Q: What is the target?

A: An acyl carrier protein from Streptomyces, or possibly one domain of it. The binder is a nanobody.

Q: Here is the target sequence: MTNTGAERTVDTVVSVASGICDAELAVDTDLIAFGFDSIEMIQLAGRLSEELGVTCSIEDVFETTSLGELARILEQRIEEIGAR

And the starting nanobody, numbered sequentially rather than by an antibody scheme: QVQLVESGGGLVQAGGSLRLSCAASGRTDSINNIGWFRQAPGKEREIVGAIAWEAGRTYYADSVRGRVTISRDYAQNTVYLQMNSLKPEDTAVYYCAALLLGRLFSRQVPESYDYWGQGTQVTVSS

Structure prediction before any mutation:
């Protein structure tokens, strides 16, 4: 099976978040419950913005309840740019 | 609506160990994070370490790295700070603090914490 854009986005979000906290996270991980603070959320937002080429804000990170949800939001933004 | 009580402070010789406790009561289901802070005379309050209430994830300041361990007994609503290889510069009043769910926070910043214990004195003699 080939990876879809959505699958690649999920993989990127999980991988970047895992690297920031030096732990293996999952698609269903809730970063607030896991214990990310604002510094780590800023780092995640900045890294995802750079790697995905779309805006990811600290509010996006804070207001989602899972890495999967965050990935879905960012994938939609990626698709919106491509549909331009 | 959260109360915190530290205990376990005292006088200990350099190289020794000490275990502090932070017992939480009240609306403990609202706690996101418990932080341990310390304040030496004439110095600013500084983070020692923190633990995520639900997940158990820990953070330690560089000044104590390798010498402290934070753990929790979730059933007893108690957090512990185990300090080993104590040095005279570890002498301070130690505080636990609770940071509540539902907002952005900086775990290292005292102003991010909503509730504080009374503090317990740790004195490390040479």
């Amino acid at each position: 099976m080939t990876n879809t854009g959505a699958e690649r986005t999920v993989d990127t979000v999980v991988s970047v978040a895992s690297g920031i906290c030096d732990a293996e996270l999952a698609v269903d991980t809730d970063l607030i419950a896991f214990g990310f603070d604002s510094i780590e959320m800023i780092q995640l937002a900045g890294r995802l913005s750079e790697e995905l080429g779309v805006t990811c804000s600290i509010e996006d990170v804070f207001e989602t309840t899972s890495l999967g949800e965050l990935a879905r939001i960012l994938e939609q933004r990626i698709e919106e740019i491509g549909a331009r | 609506q959260v109360q915190l009580v530290e205990s376990g402070g005292g006088l200990v010789q350099a190289g020794g160990s000490l275990r502090l406790s932070c017992a939480a009561s009240g609306r403990t289901d609202s706690i996101n994070n418990i932080g341990w802070f310390r304040q030496a005379p004439g110095k600013e309050r500084e983070i020692v370490g923190a633990i995520a209430w639900e997940a158990g994830r820990t953070y330690y300041a560089d000044s104590v790295r390798g010498r402290v361990t934070i753990s929790r007994d979730y059933a007893q609503n108690t957090v512990y700070l185990q300090m080993n290889s104590l040095k005279p510069e570890d002498t301070a009043v130690y505080y636990c603090a609770a940071l509540l769910l539902g907002r952005l926070f900086s775990r290292q910043v005292p102003e991010s914490y909503d509730y504080w214990g009374q503090g317990t004195q740790v004195t490390v003699s040479s």

Where is the site?

A: It centres on the target's Gly35–Asp37 loop, with helical residues Ile32–Phe34 and Ser38–Met41 on either side and Cys21, Ile58 and Phe62 nearby. All structures and binding effects here come from computation, not measurement. Each round is compared with the baseline, the best design so far.

Q: What does Gly102Ala/Ser106Gly do in the binder's CDR3?

A: It is predicted to diminish binding. Originally Gly102 grazes the target's Phe62, and Ser106 its Asp37 and Ser38; the variant has no reliable placement. Exchanging glycines may disturb the loop's shape, but the two replacements cannot be separated.

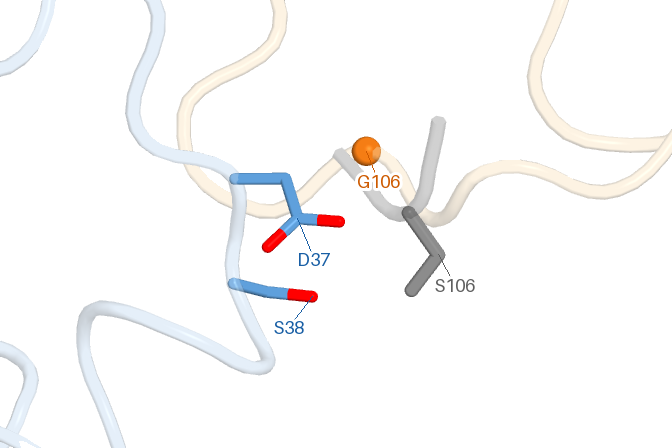
Ser106Gly overlaid on the earlier pose near Asp37 and Ser38, with the old side chain gray, the new one orange and target residues blue. Each close-up shows one of several predicted models, with close polar atoms joined by dashes; the discussion ignores those that don't recur across predictions.

Q: And Phe105Tyr, also in CDR3?

A: Predicted affinity rises, making this the baseline. Like phenylalanine, tyrosine lies against the target's Asp37 and hydrogen-bonds to Ser38 through its backbone. It adds hydrogen bonds to the backbone of Gly35 and Phe36, probably through its hydroxyl.

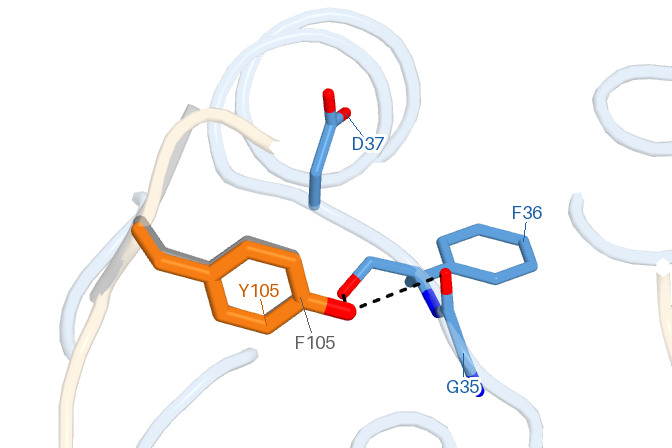
Phe105Tyr beside the target's Gly35, Phe36 and Asp37.

Q: What about Arg57His/Tyr105Met, spanning CDR2 and CDR3?

A: Computed binding goes down sharply. In the baseline, Arg57 rests on the target's Phe34, hydrogen-bonds to Gly35's backbone and forms a salt bridge with Glu40. Histidine is shorter and mostly neutral, while methionine lacks tyrosine's ring and hydroxyl. Either could explain why no dependable pose emerges.

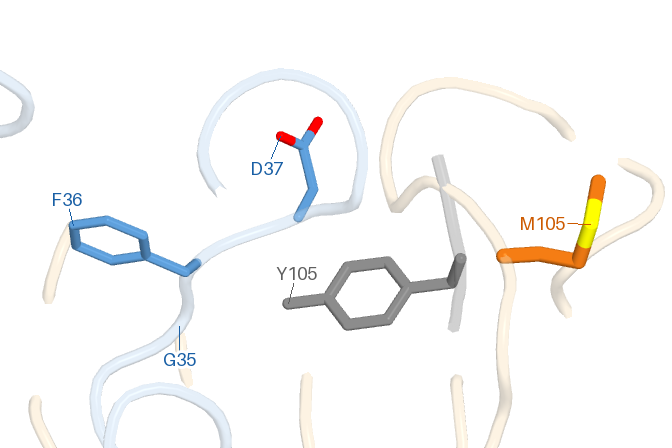
Tyr105Met overlaid on the earlier pose near the target's Gly35, Phe36 and Asp37.

Q: How does Arg107Val fare in CDR3?

A: It is far less likely to bind, by the model. Arg107 forms salt bridges with the target's Asp37 and Glu40 and hydrogen-bonds to Gly35's backbone. Short, uncharged valine offers neither interaction, which probably explains why the complex becomes uncertain.

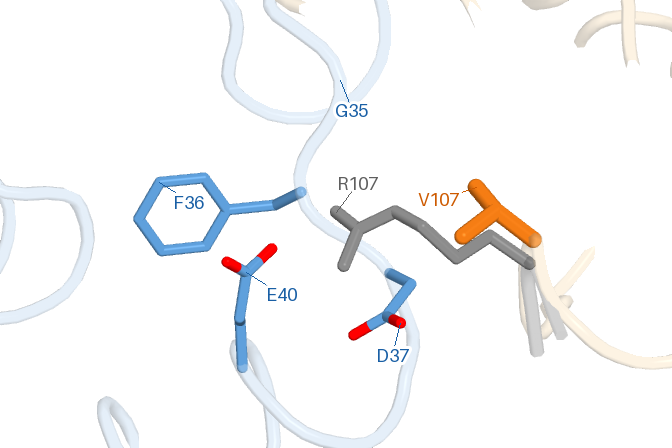
Arg107Val with the target's Gly35, Phe36, Asp37 and Glu40.

Q: Tyr105Met on its own?

A: It is expected to hurt badly, and its placement is unresolved. This replacement therefore does damage without His57. A flexible hydrophobic chain apparently cannot stand in for a flat ring against the target's Asp37.

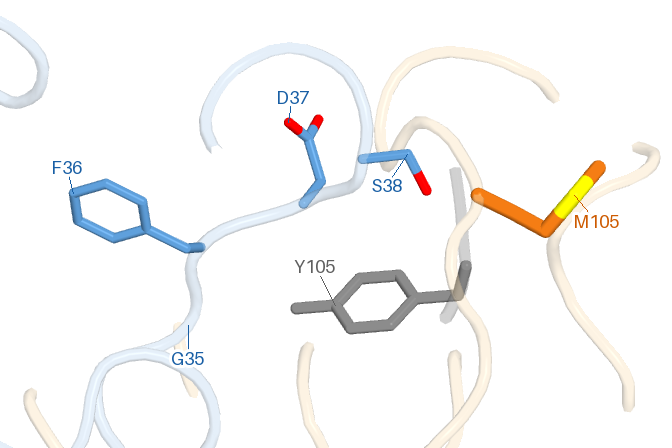
Tyr105Met beside the target's Gly35 through Ser38.

Q: And Tyr105Ser?

A: Predicted affinity falls steeply, with no trustworthy pose. Serine has a hydroxyl, but is probably too short to cover the target's Asp37 or reach the backbone that tyrosine bonds to.

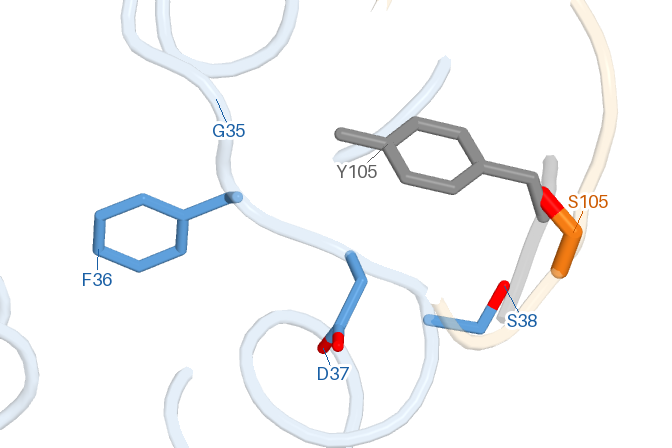
Tyr105Ser beside the target's Gly35 through Ser38.

Q: What happens with Arg103Thr/Tyr105Phe?

A: The pair is predicted to diminish binding greatly. No clear pose emerges, and phenylalanine gives up the hydroxyl. Since the starting design accommodates Phe105, Thr103 probably contributes, although Arg103's faint contact with the target's Phe62 does not explain why.

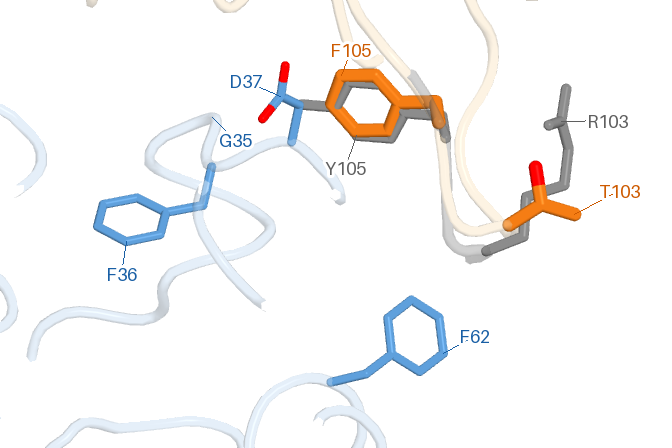
Arg103Thr/Tyr105Phe with the target's Gly35, Phe36, Asp37 and Phe62.

Q: Leu104Ala, in the same loop?

A: Computed binding drops a long way. Leu104 nestles against the target's hydrophobic Ile58 and Phe62. Alanine's methyl group is presumably too small to cover that patch, and the binder's position becomes uncertain.

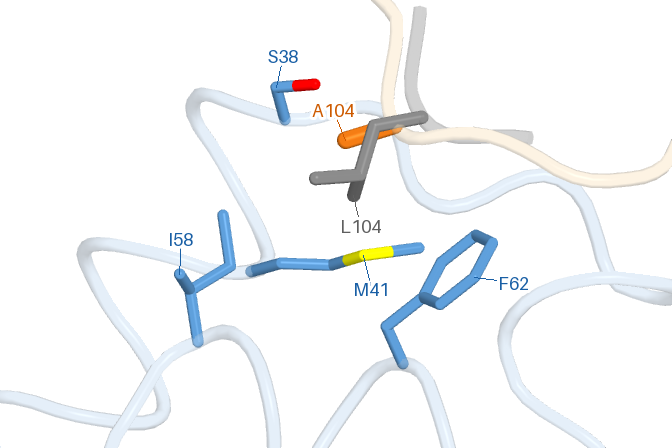
Leu104Ala with the target's Ser38, Met41, Ile58 and Phe62.

Q: What about Asn33Met/Ser106Asn, in CDR1 and CDR3?

A: The pair is expected to help, and becomes the baseline. Asn33 has no consistent target contact, whereas Met33 just reaches Gly35. Asn106 skims the target's Asp37, Ser38 and Ile39 as serine does. Such light contacts do not show which replacement matters.

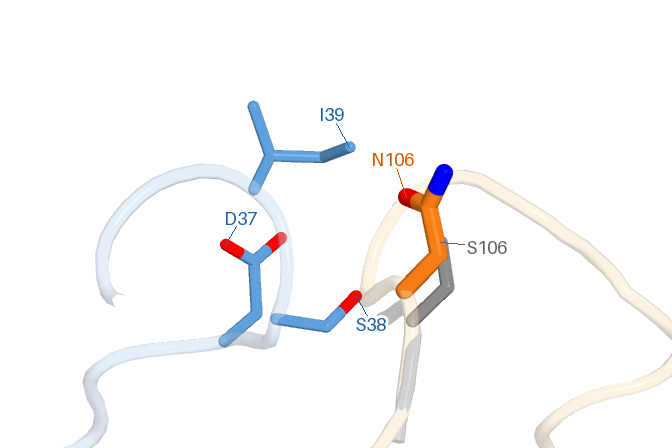
Ser106Asn near the target's Asp37, Ser38 and Ile39.

Q: How does Leu104Phe do?

A: Predicted affinity falls. In this baseline, leucine contacts the target's Ser38, Ile58 and Phe62; phenylalanine keeps only the latter two. The rigid ring may fit less well than a branched aliphatic chain.

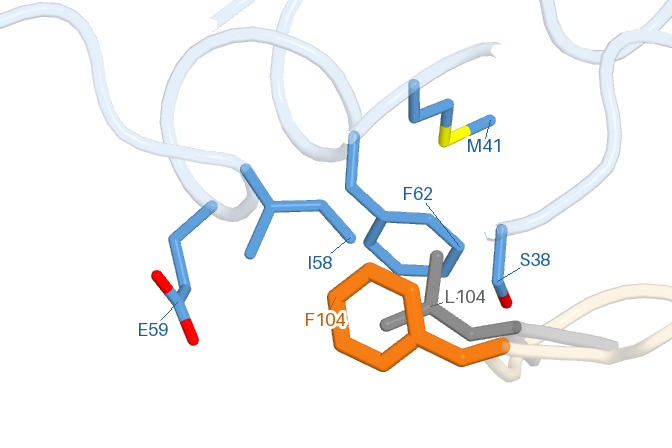
Leu104Phe with the target's Ser38, Met41, Ile58, Glu59 and Phe62.

Q: And Leu104Val/Arg107Ser?

A: By the model, this variant is much less likely to bind. It has no settled pose. Valine offers less surface to the target's Ile58 and Phe62, and serine cannot form salt bridges with Asp37 and Glu40, so both may contribute.

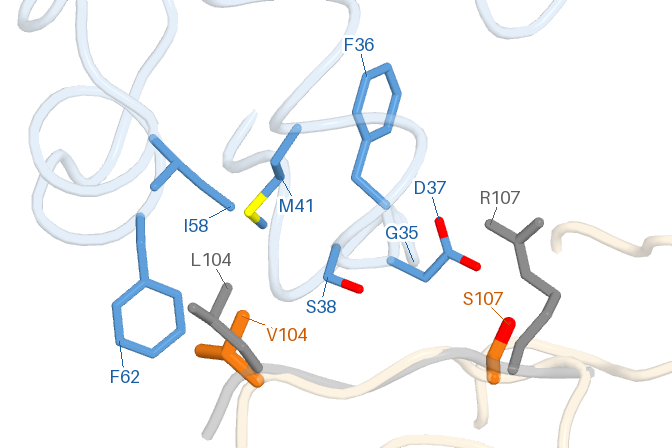
Leu104Val/Arg107Ser overlaid on the earlier pose near the target's Gly35 through Ser38, Met41, Ile58 and Phe62.

Q: What does Leu99Ile/Asn106Gln do in CDR3?

A: It is predicted to boost binding, and both replacements enter the baseline. The longer Gln106 settles against the target's Ile39, which asparagine only brushes. Neither residue at 99 makes steady target contact, and Tyr105 loses its hydrogen bond to Gly35. This round alone cannot assign the credit.

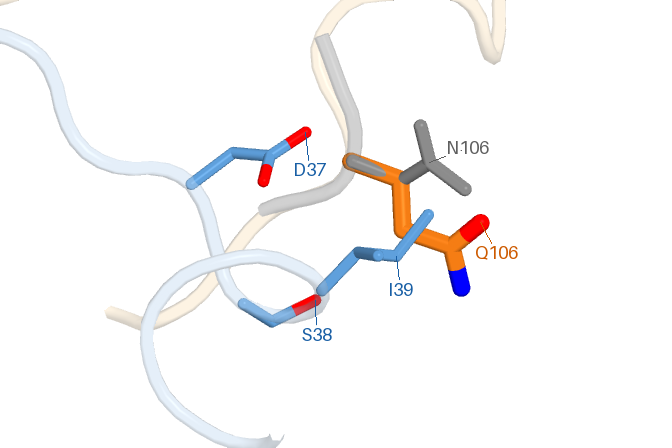
Asn106Gln near the target's Asp37, Ser38 and Ile39.

Q: What about Ala55Val in CDR2 with Gln106Asn?

A: Computed binding is about level, so the baseline stays. Val55 touches the target's Ala33 in addition to Phe34, which alanine already contacts. Meanwhile Asn106 only grazes Asp37 through Ile39, and Leu104 loses contact with Ser38.

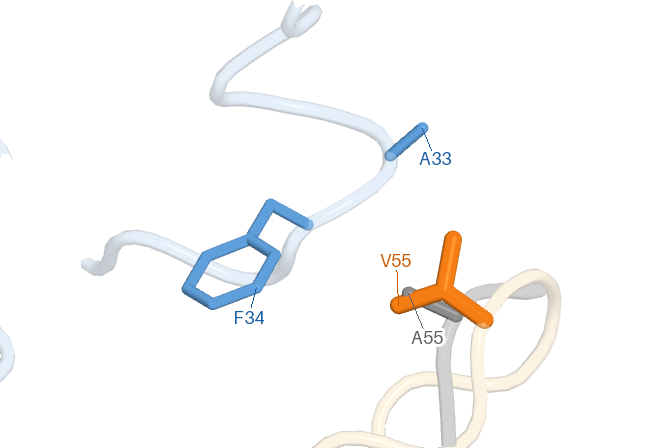
Ala55Val beside the target's Ala33 and Phe34.

Q: And Ala55Val alone?

A: Predicted affinity is essentially unchanged, and valine is not kept. It again reaches the target's Ala33, and Tyr105 regains its bond to Gly35, without evident benefit. Comparison with the previous round also suggests that asparagine and glutamine serve similarly at 106.

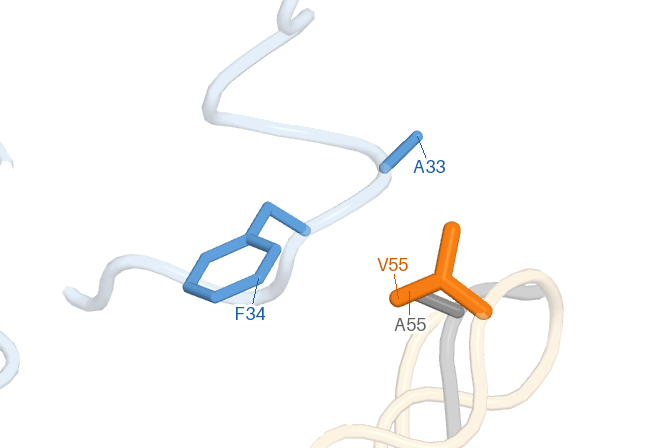
Ala55Val with the target's Ala33 and Phe34.

Q: Ala55Val/Leu104Ile?

A: This is expected neither to help nor to hurt, leaving the baseline in place. Ile104 keeps leucine's contacts with the target's Ser38, Ile58 and Phe62, suggesting that an aliphatic chain of equal size suffices. Val55 and Tyr105 behave as in the previous round, while Gln106 loses its packing against Ile39.

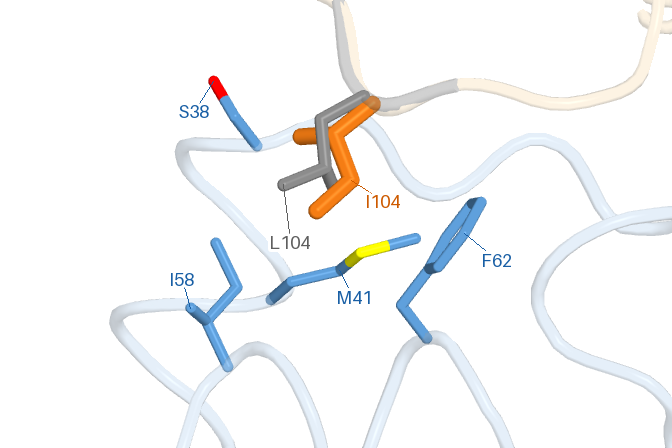
Leu104Ile with the target's Ser38, Met41, Ile58 and Phe62.

Q: How does Gly102Arg/Arg103Ser fare?

A: Computed binding goes down. Both original residues lightly touch the target's Phe62. Now Arg102 grazes Ile32 instead, Ser103 sits against Phe62, and Tyr105 regains its Gly35 bond. These contacts do not explain the decline; losing glycine's flexibility is one possibility.

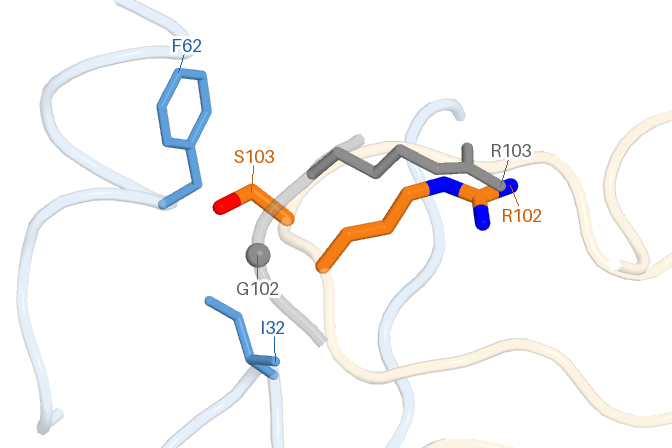
Gly102Arg/Arg103Ser near the target's Ile32 and Phe62.

Q: And Gly102Ile/Arg107His?

A: Predicted affinity falls heavily. Ile102 gains packing against the target's Ile32 and Phe62, but His107 makes only a hydrogen bond to Asp37, losing the salt bridges and the Gly35 bond. Lost charge is a plausible cause, consistent with Arg107Val, though Ile102 may contribute.

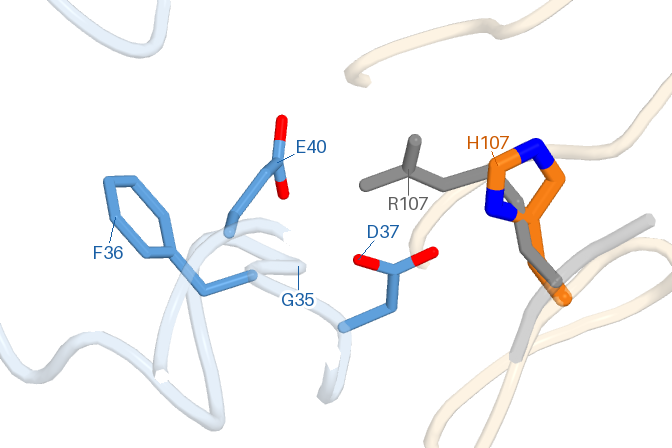
Arg107His with the target's Gly35, Phe36, Asp37 and Glu40.

Q: What about Leu104Val/Arg107Lys?

A: The pair is expected to hurt. Lys107 retains the salt bridges with the target's Asp37 and Glu40 but loses the Gly35 bond, and Val104 keeps only Phe62. The decline is milder than with Leu104Val/Arg107Ser, albeit from a different baseline, suggesting that positive charge matters.

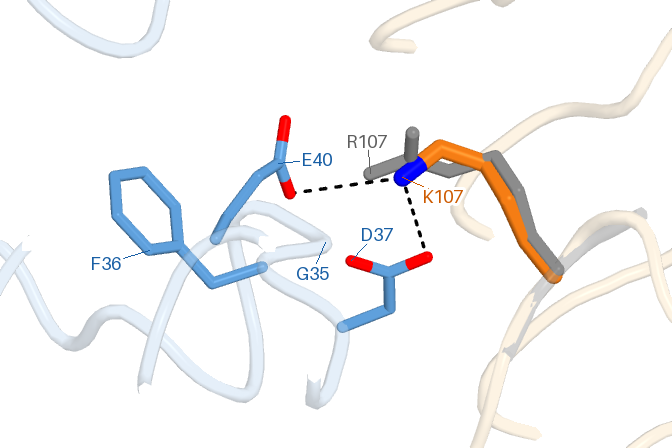
Arg107Lys with the target's Gly35, Phe36, Asp37 and Glu40.

Q: Which design is best overall?

A: The one carrying Asn33Met/Leu99Ile/Phe105Tyr/Ser106Gln: QVQLVESGGGLVQAGGSLRLSCAASGRTDSINMIGWFRQAPGKEREIVGAIAWEAGRTYYADSVRGRVTISRDYAQNTVYLQMNSLKPEDTAVYYCAAILLGRLYQRQVPESYDYWGQGTQVTVSS

By the model, it is far more likely to bind than the starting nanobody, and its interface is confidently predicted.

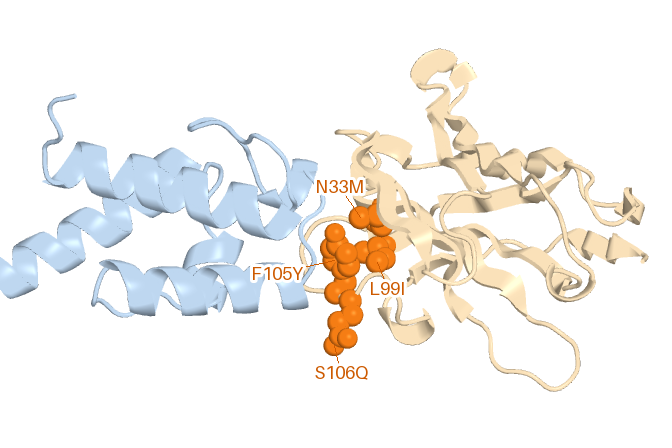
The whole final complex, with the target pale blue, the binder pale orange and side chains that differ from the start as orange spheres.

Q: So what does this target want from a binder?

A: The predictions favor three neighboring CDR3 features: leucine or isoleucine at 104 against the target's Ile58 and Phe62, an aromatic ring at 105 over Asp37, preferably tyrosine to hydrogen-bond with the loop backbone, and arginine at 107 pairing with Asp37 and Glu40. The binder's Arg57 also engages Glu40, though it is never replaced alone.

Around that core, the favored design has Met33 against the target's Gly35, Glu54 against Ala33 and Gln106 against Ile39. Alanine or valine suits 55, and either amide side chain suits 106. The predictions argue against a small or aromatic residue at 104, losing the ring at 105 and losing the charge at 107. Gly102 and Arg103 seem safest left alone, although that evidence comes only from paired replacements.